Interviewer: The target is a YopX family protein from Bacillaceae, and the binder is an antibody Fv, numbered sequentially along each chain.

Target: MNEIKFRGLDADGNWFIGSHLKTGTGMHYIVPQNVIGSLPQYSVRAETVGQYSGLVDIKGNQIYNADLIKDDENFIWEVCYKQGVFYAKCDDLLALQILSTVNLYGVVIGNIHEHPELLTA

Starting design: VH: EVKLVESGGGLVQPGGSLKLSCAASGILISEGSMSWVRQTPEKRLEWVAYIRRIEGEKYYPDTVKGRFTISRDNAKNSLYLQMSSLRSEDTAMYYCARLSVSEDSDGTSDVWGAGTTVTVSS VL: DIQMTQSPSSLSASLGGKVTITCKASQDVRNRLAWYQHKPGKGPRLLIQYTNKLQPDIPSRFTGSGSGRDYSFSISNLEPEDIAIYYCLQLRPTRTFGGGTQLEIK

Backbone model:
């Protein structure tokens, strides 16, 4: 069974992992899954909310939307989601591939939310 | 309007140096993989330099390694190729290219300039 | 550097016909291979990425296939606009073009 979870980044730069809530007013929250008692909900920036792909990299790191994966030839793939499918894209290879064809020979090295300068430098 | 414009080509003697420039408009060079490609008089294409978009690693074939240097200035939206120790076999039309891939377009955005000519002869 | 041997160097074919161009790599390129069209006075134009993925604005009469070291590119139902030089490009750590194929239509 595929685990359904999301991550999101708050205004202070803290990541949260869990269930994603979007309110009718457009607020976004992450509710952690491993809590006892009342369920805290953490306000996160909408653009940073990313779904877990259900896939892991060669070291077992969980792969989320917007992750950056470095392959065995040092090409870097950006994880993206479109119409129900996770892809990986690499400009240097002229490649857009289904994520499950890439995840077994690469390692997550970051994501576009924490490392935007790498994508524009 | 999207375009890349190369400049700096010309006639140079063997052993000389030349710096090519590529100015981008309507697109950002920081949003793709930037390259220099040349076509020889024999109509062969050679990828002579590229910079990876992420982390900025630079690559050269053995034919130019140590003699050519690719660089970019994202603030000026410009790409450069510094060529030194030029040889007659470096005579070619030099093209600038930006390559990017988008899941939204289900493909590649492939932008090339019209080229600038470098002639190496005595 | 990986060498690419492209065959043939030139082709002549009739309108409406089909041609096939091959590229053989000196080592496995893991399907990281593109096909380009180049016409005089213009920059090269990408037709096919990653062995067989056709670009959105390119007609389906262009096809690519292959794996490992051996790759093929075909144009069916040839039209006058297909007169050009065609190149394969391998994209593993270095980039290497094939020698090119001049297509003429008689």
């Amino acid at each position: 069974m595929n685990e359904i979870k999301f991550r999101g980044l708050d205004a202070d730069g803290n990541w949260f992992i869990g269930s994603h809530l979007k309110t009718g007013t457009g607020m976004h929250y992450i509710v952690p899954q491993n809590v006892i008692g009342s369920l805290p909900q953490y306000s996160v920036r909408a653009e940073t909310v990313g779904q877990y792909s259900g896939l892991v990299d060669i070291k077992g790191n969980q792969i989320y939307n917007a992750d950056l994966i470095k392959d065995d030839e040092n090409f870097i793939w950006e994880v993206c989601y479109k119409q129900g499918v996770f892809y990986a894209k690499c400009d240097d290879l002229l490649a857009l591939q289904i994520l499950s064809t890439v995840n077994l020979y690469g390692v997550v090295i970051g994501n576009i939310h924490e490392h935007p300068e790498l994508l524009t430098a | 309007e999207v375009k890349l414009v190369e400049s700096g080509g010309g006639l140079v003697q063997p052993g000389g140096s030349l710096k090519l420039s590529c100015a981008a408009s309507g697109i950002l060079i920081s949003e793709g993989s930037m390259s220099w490609v040349r076509q020889t008089p024999e109509k062969r294409l050679e990828w002579v330099a590229y910079i990876r978009r992420i982390e900025g690693e630079k690559y050269y074939p053995d034919t130019v390694k140590g003699r050519f240097t690719i660089s970019r200035d994202n603030a000026k939206n410009s790409l450069y190729l510094q060529m030194s120790s030029l040889r007659s076999e470096d005579t070619a039309m030099y093209y600038c290219a930006r390559l990017s891939v988008s899941e939204d377009s289900d493909g590649t955005s492939d932008v090339w300039g019209a080229g600038t000519t470098v002639t190496v002869s005595s | 550097d990986i060498q690419m041997t492209q065959s043939p160097s030139s082709l002549s074919a009739s309108l409406g016909g089909k041609v096939t161009i091959t590229c053989k790599a000196s080592q496995d390129v893991r399907n990281r291979l593109a096909w380009y069209q180049h016409k005089p006075g213009k920059g090269p134009r990408l037709l096919i990425q990653y062995t067989n993925k056709l670009q959105p604005d390119i007609p389906s009469r262009f096809t690519g296939s292959g794996s490992g070291r051996d790759y093929s590119f075909s144009i069916s139902n040839l039209e006058p606009e297909d007169i050009a030089i065609y190149y394969c490009l391998q994209l593993r750590p270095t980039r290497t073009f094939g020698g090119g194929t001049q297509l003429e239509i008689k």

How does the design sit?

Designer: Every structure and outcome here is a computational prediction, with no assay behind it. The antibody surrounds target Asp91 to Leu96. Heavy Ser33 and Arg53 and light Arg95 hydrogen-bond to target Asp92, while heavy Leu99 and Val101 and light Leu46 and Leu91 enclose target Leu94. Light-chain arginines face the acidic target Asp71, Asp72 and Glu73, and heavy CDR-H2 reaches target Ile76 and Leu118.

Interviewer: What happens with lysine in place of heavy Asp104 and tyrosine in place of light Arg32?

Designer: The pair is predicted to strengthen binding, and becomes the parent sequence. In CDR-H3, Asp104 only grazes target Lys82, whereas lysine forms a salt bridge with target Asp91, though it nears target Lys89, which heavy Glu103 releases. In CDR-L1, tyrosine gives up arginine's salt bridges to target Asp71 and Glu73 but lies against target Trp77, Leu93 and Ala95. A ring plausibly suits that hydrophobic patch, but either edit could account for the gain.

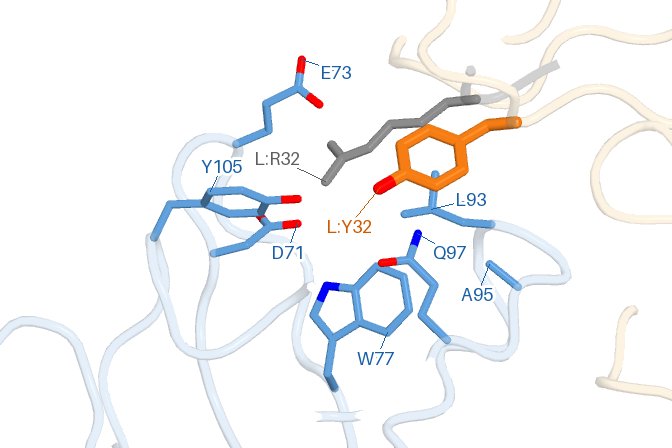
Tyrosine (orange) in place of light Arg32 (gray), with target residues in blue, including Glu73, Trp77, Leu93 and Ala95. The close-ups each come from a single predicted structure, whose polar contacts are dashed; some don't hold up in repeat predictions, and the text doesn't count them.

Interviewer: And leucine in place of heavy Ile54, with serine in place of light Arg95?

Designer: That step is predicted to destabilize the complex severely, and no reliable pose emerges. In the parent sequence, Ile54 rests against target Ile76, Leu118 and Leu119, and Arg95 in CDR-L3 bonds to the backbone of target Asp92. Serine is probably too short for that bond, and leucine branches differently from isoleucine.

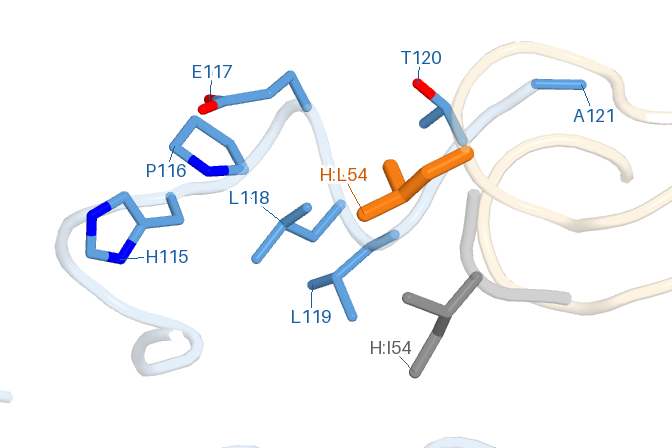
Leucine in place of heavy Ile54, overlaid on the parent pose near target Leu118 and Leu119.

Interviewer: How about lysine in place of heavy Arg53 and serine in place of light Tyr32?

Designer: They are predicted to weaken binding greatly, leaving the antibody's placement uncertain. Arg53 in the parent sequence pairs with target Glu78 and Asp91. Lysine keeps the charge but has fewer hydrogen-bond donors, and serine removes the ring covering target Trp77. Either could matter.

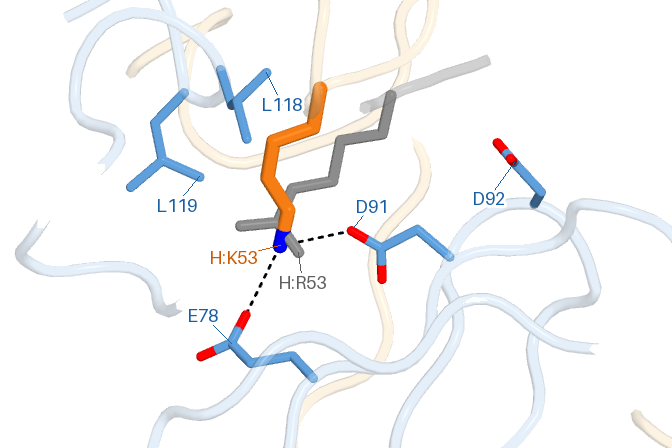
Lysine in place of heavy Arg53, near target Glu78, Asp91 and Asp92.

Interviewer: What if serine in place of light Tyr32 comes with threonine in place of heavy Ser33?

Designer: This too is predicted to diminish binding sharply. Threonine in CDR-H1 keeps serine's hydrogen bond to target Asp92 but loses the close packing, and heavy Arg53 loses its bond to that aspartate. The light-chain serine merely brushes target Leu93, leaving target Trp77 and Ala95 behind. The missing ring is a shared suspect in both steps, though neither isolates it.

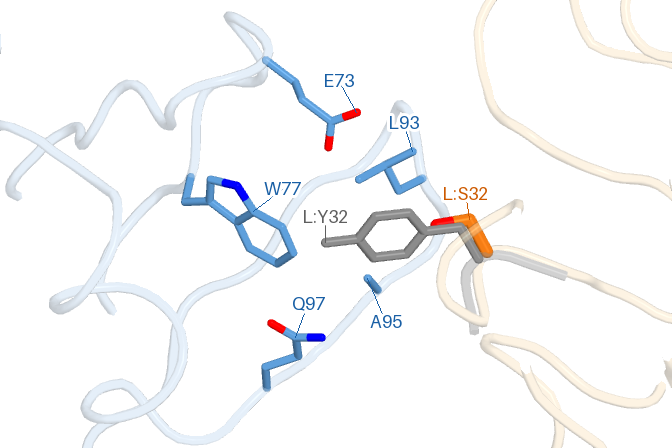
Serine in place of light Tyr32, near target Trp77, Leu93 and Ala95.

Interviewer: Next, asparagine in place of light Arg30 and glutamate in place of light Leu91?

Designer: These are predicted to weaken binding. Arg30 forms salt bridges with target Asp72 and Glu73, while neutral asparagine finds no lasting partner. Glutamate retains leucine's contact with target Leu94 but loses target Leu93. Removing a complementary charge and putting an acid against a leucine could both be costly.

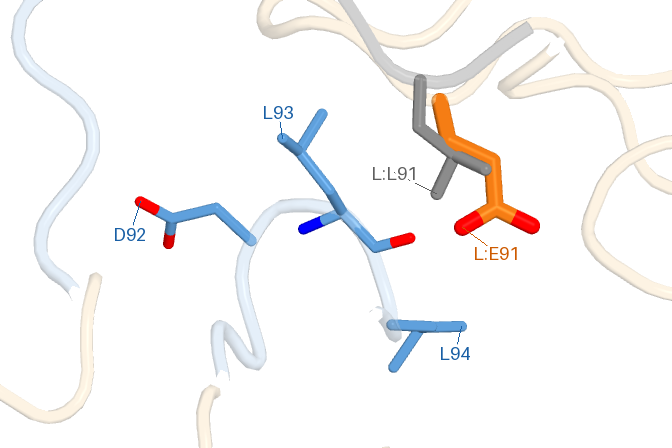
Glutamate in place of light Leu91, beside target Leu93 and Leu94.

Interviewer: And methionine in place of heavy Ser33, with tyrosine in place of light Leu91?

Designer: The combination is predicted to destabilize the complex badly, with no dependable pose. Both original side chains sit close against the target, Ser33 at Asp92 and Leu91 at Leu93 and Leu94. Both replacements are larger, so crowding is a reasonable guess.

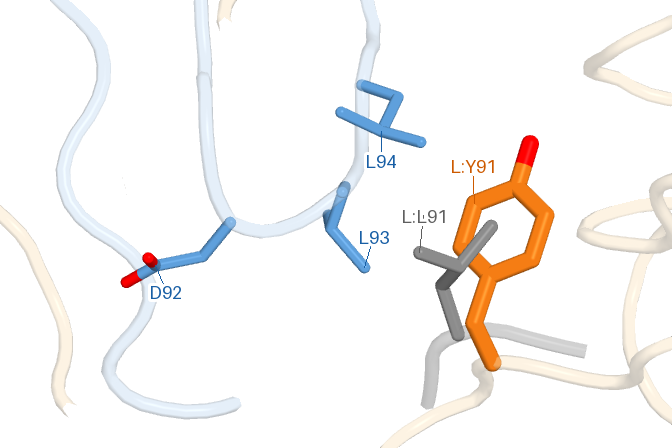
Tyrosine in place of light Leu91, near target Asp92, Leu93 and Leu94.

Interviewer: What about lysine in place of heavy Arg53, now with isoleucine in place of light Leu91?

Designer: That is predicted to diminish binding. Isoleucine still meets target Leu93 and Leu94. Lysine keeps the salt bridge to target Asp91, but loses target Glu78 and approaches the like-charged target Lys89. Light Gln49 also slips off target Leu94. Arginine may serve this mixed-charge surface better, though the edits cannot be separated.

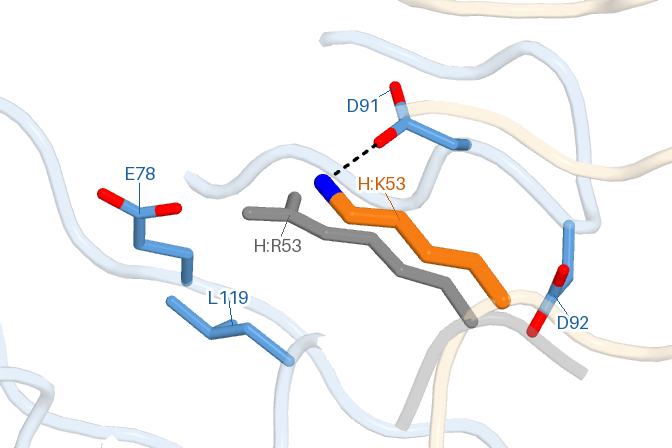
Lysine in place of heavy Arg53, with target Glu78, Asp91, Asp92 and Leu119.

Interviewer: How do arginine in place of heavy Gly32 and methionine in place of heavy Ile54 fare?

Designer: They are predicted to weaken binding substantially. Gly32 lies at the fringe of target Asp91, yet arginine makes no stable contact despite its complementary charge. Methionine leaves isoleucine's hydrophobic patch for target Thr120, and heavy Arg52 loses target Asn74 and Phe75. The longer side chains may be displacing these loops.

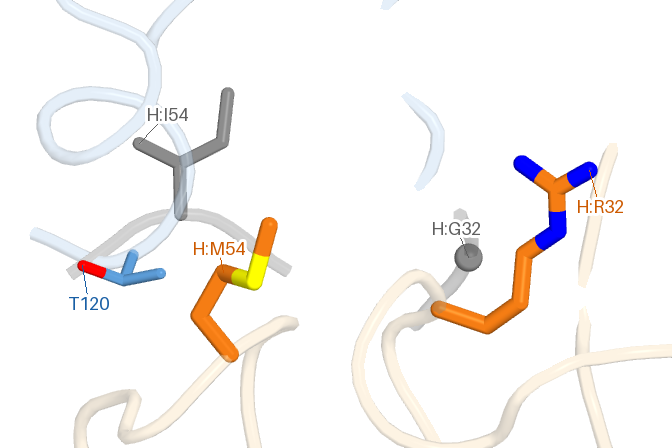
Methionine in place of heavy Ile54 and arginine in place of heavy Gly32, with the old binder overlaid on the new pose and target Thr120 drawn.

Interviewer: And phenylalanine in place of light Tyr32, with histidine in place of light Tyr50?

Designer: This step is predicted to destabilize the complex. Phenylalanine preserves the contacts with target Trp77, Leu93 and Ala95. Histidine in CDR-L2 still touches target Gln97, but loses tyrosine's hydrogen bond to it and the contact with target Ala95. That points toward position 50, although the hydroxyl lost at 32 may also count.

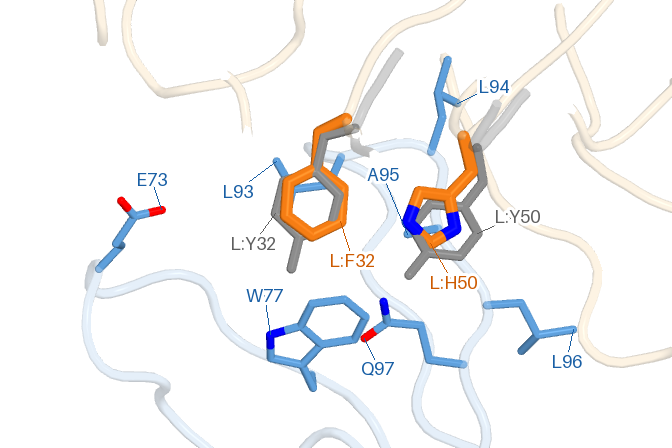
Phenylalanine in place of light Tyr32 and histidine in place of light Tyr50, near target Trp77, Ala95 and Gln97.

Interviewer: What follows from asparagine in place of heavy Ser30 and alanine in place of heavy Ile54?

Designer: Together they are predicted to boost binding, so this is the new parent sequence. Ser30 hardly reaches target Leu119, while asparagine settles against target Thr120. Alanine keeps target Ile76 but gives up target Leu118 and Leu119. Heavy Arg53 trades its salt bridge to target Glu78 for a bond to the backbone of target Leu119. A smaller residue may let the target's tail settle differently, but asparagine could equally be responsible.

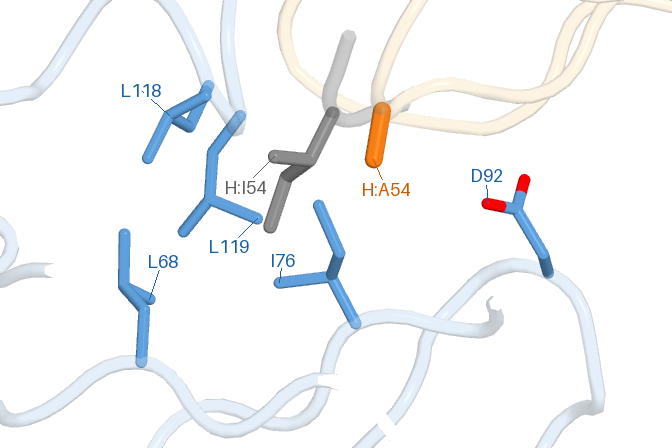
Alanine in place of heavy Ile54, with target Ile76, Leu118 and Leu119.

Interviewer: And lysine in place of heavy Ala54, by itself?

Designer: It is predicted to diminish binding drastically. Lysine abandons target Ile76 and only skims target Thr120. The pose shifts, separating heavy Ser33 from target Asp92 and heavy Arg52 from the backbone of target Glu73. I infer that a long, charged side chain fits this hydrophobic spot poorly.

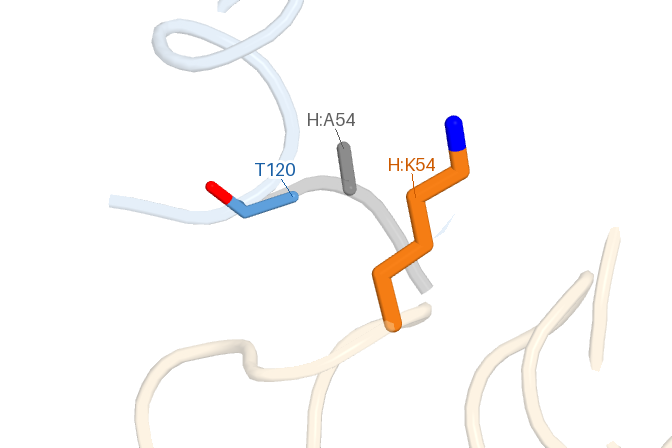
Lysine in place of heavy Ala54, with the old binder overlaid on the new pose and target Thr120 drawn.

Interviewer: What about leucine in place of heavy Ile51 and serine in place of light Arg92?

Designer: The pair is predicted to weaken binding. Either residue at heavy 51 makes only marginal contact with target Asp92. Serine touches target Phe75, but turns arginine's salt bridge with target Glu73 into a neutral hydrogen bond. Losing a positive charge beside that acidic loop seems the likelier cause.

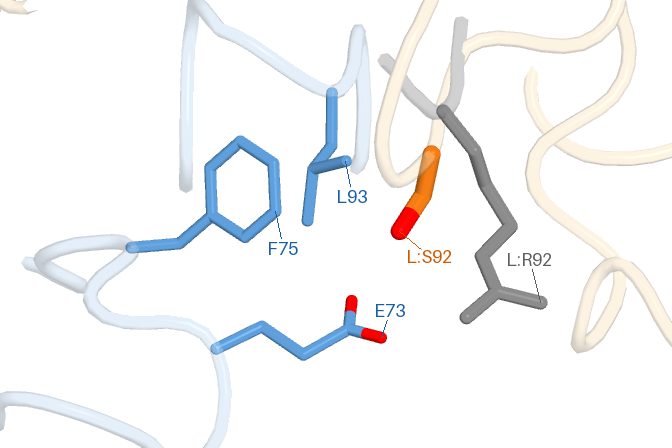
Serine in place of light Arg92, near target Glu73 and Phe75.

Interviewer: And tryptophan in place of light Ala34, with isoleucine in place of light Gln49?

Designer: They are predicted to destabilize the complex profoundly, and no trustworthy arrangement appears. Both positions border target Leu94, Ala34 loosely and framework Gln49 closely. Tryptophan may fill the space that leucine needs, though the branched isoleucine could also interfere.

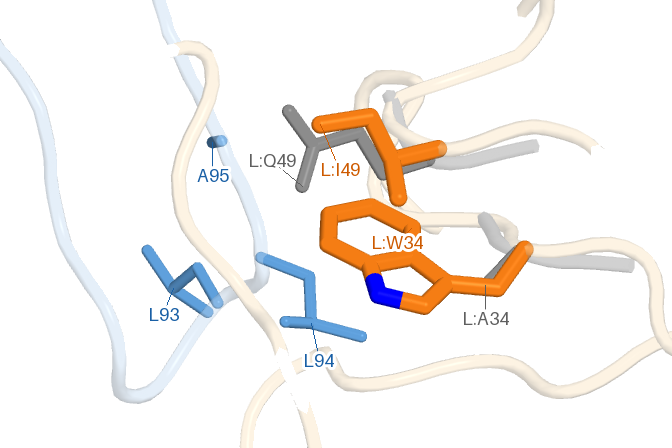
Isoleucine in place of light Gln49 and tryptophan in place of light Ala34, overlaid on the parent pose near target Leu93, Leu94 and Ala95.

Interviewer: What does glycine in place of light Arg95 do?

Designer: That single edit is predicted to weaken binding greatly. The hydrogen bond to the backbone of target Asp92 disappears, and the heavy chain's contacts rearrange: Tyr50 and Arg52 bond to that aspartate, while Arg53 loses target Asp91. Arginine's reach appears to hold the central segment in position, which would also fit the earlier result with serine.

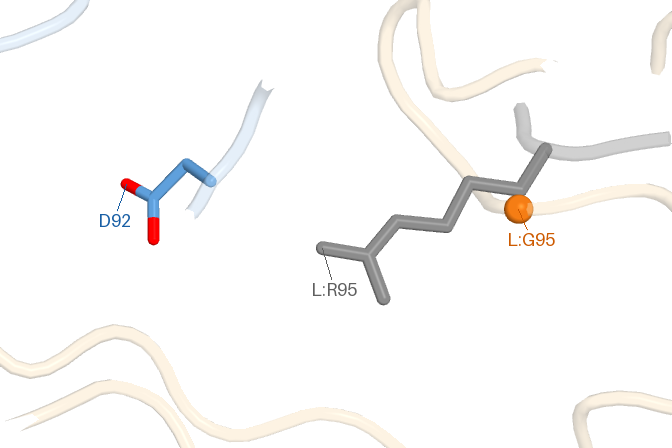
Glycine in place of light Arg95, with target Asp92.

Interviewer: How about glycine in place of light Tyr32 and tyrosine in place of light Leu91?

Designer: This is predicted to diminish binding severely, with no credible pose. Tyr32 in the parent sequence covers the patch around target Trp77 and bonds to target Gln97, and glycine can do neither. Tyrosine at 91 may again crowd target Leu93 and Leu94.

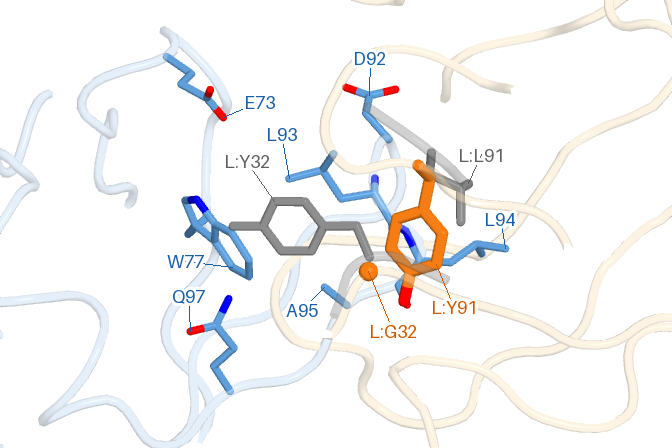
Glycine in place of light Tyr32 and tyrosine in place of light Leu91, overlaid on the parent pose near target Trp77, Leu93 and Leu94.

Interviewer: And arginine in place of light Tyr32, with glutamate in place of light Arg92?

Designer: These are predicted to destabilize the complex dramatically, leaving the pose unresolved. Position 32 loses its ring by reverting to the starting residue, and an acid replaces the salt-bridge partner of target Glu73. The starting design docks with Arg32, so charge repulsion at 92 is a natural suspect.

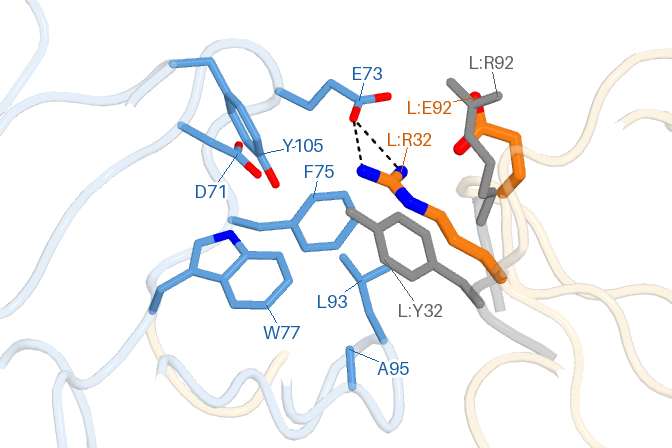
Arginine in place of light Tyr32 and glutamate in place of light Arg92, near target Asp71, Glu73 and Trp77.

Interviewer: What about isoleucine in place of light Pro93?

Designer: It is predicted to strengthen binding, and is carried forward. Proline touches target Phe75, while isoleucine has no persistent target contact, so its own contacts don't explain the gain. Elsewhere, heavy Ala54 and Glu55 gain backbone bonds to target Asp92 and Leu118, respectively, while heavy Ser33 and Arg52 lose hydrogen bonds. Removing proline's constraint may let CDR-L3 adjust.

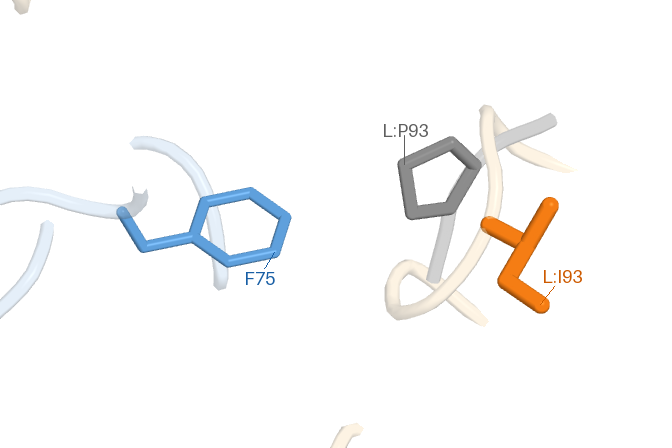
Isoleucine in place of light Pro93, with target Phe75.

Interviewer: Which design comes out best?

Designer: The one carrying heavy Asn30, Ala54 and Lys104 with light Tyr32 and Ile93. Relative to the start, it is predicted to boost binding greatly, with moderate confidence in the modelled interface.

Best design: VH: EVKLVESGGGLVQPGGSLKLSCAASGILINEGSMSWVRQTPEKRLEWVAYIRRAEGEKYYPDTVKGRFTISRDNAKNSLYLQMSSLRSEDTAMYYCARLSVSEKSDGTSDVWGAGTTVTVSS VL: DIQMTQSPSSLSASLGGKVTITCKASQDVRNYLAWYQHKPGKGPRLLIQYTNKLQPDIPSRFTGSGSGRDYSFSISNLEPEDIAIYYCLQLRITRTFGGGTQLEIK

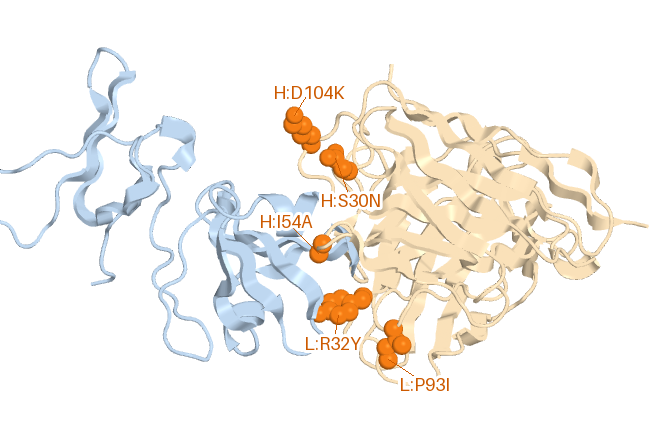
The whole final complex, with the target pale blue, the binder pale orange and side chains that differ from the start as orange spheres.

Interviewer: So what does this target want from a binder?

Designer: The predictions favor a close fit around target Asp91 to Leu96. Heavy Arg53 and light Arg95 hold the aspartates, with a small residue at heavy 33. Heavy Leu99 and Val101 and light Leu46 and Leu91 supply aliphatic contacts to target Leu94. Tyrosines at light 32 and 50 cover the surface from target Trp77 to Gln97. At the edges, light Arg30 and Arg92 match the acidic loop, and heavy Glu55 and Glu103 meet target Lys70 and Lys89.

They disfavor shortening light Arg95 and putting a long, charged residue at heavy 54, where compact alanine fits. Less certainly, since those edits come in pairs, they argue against losing the ring at light 32, adding bulk around target Leu94, and facing target Glu73 with neutral or acidic residues.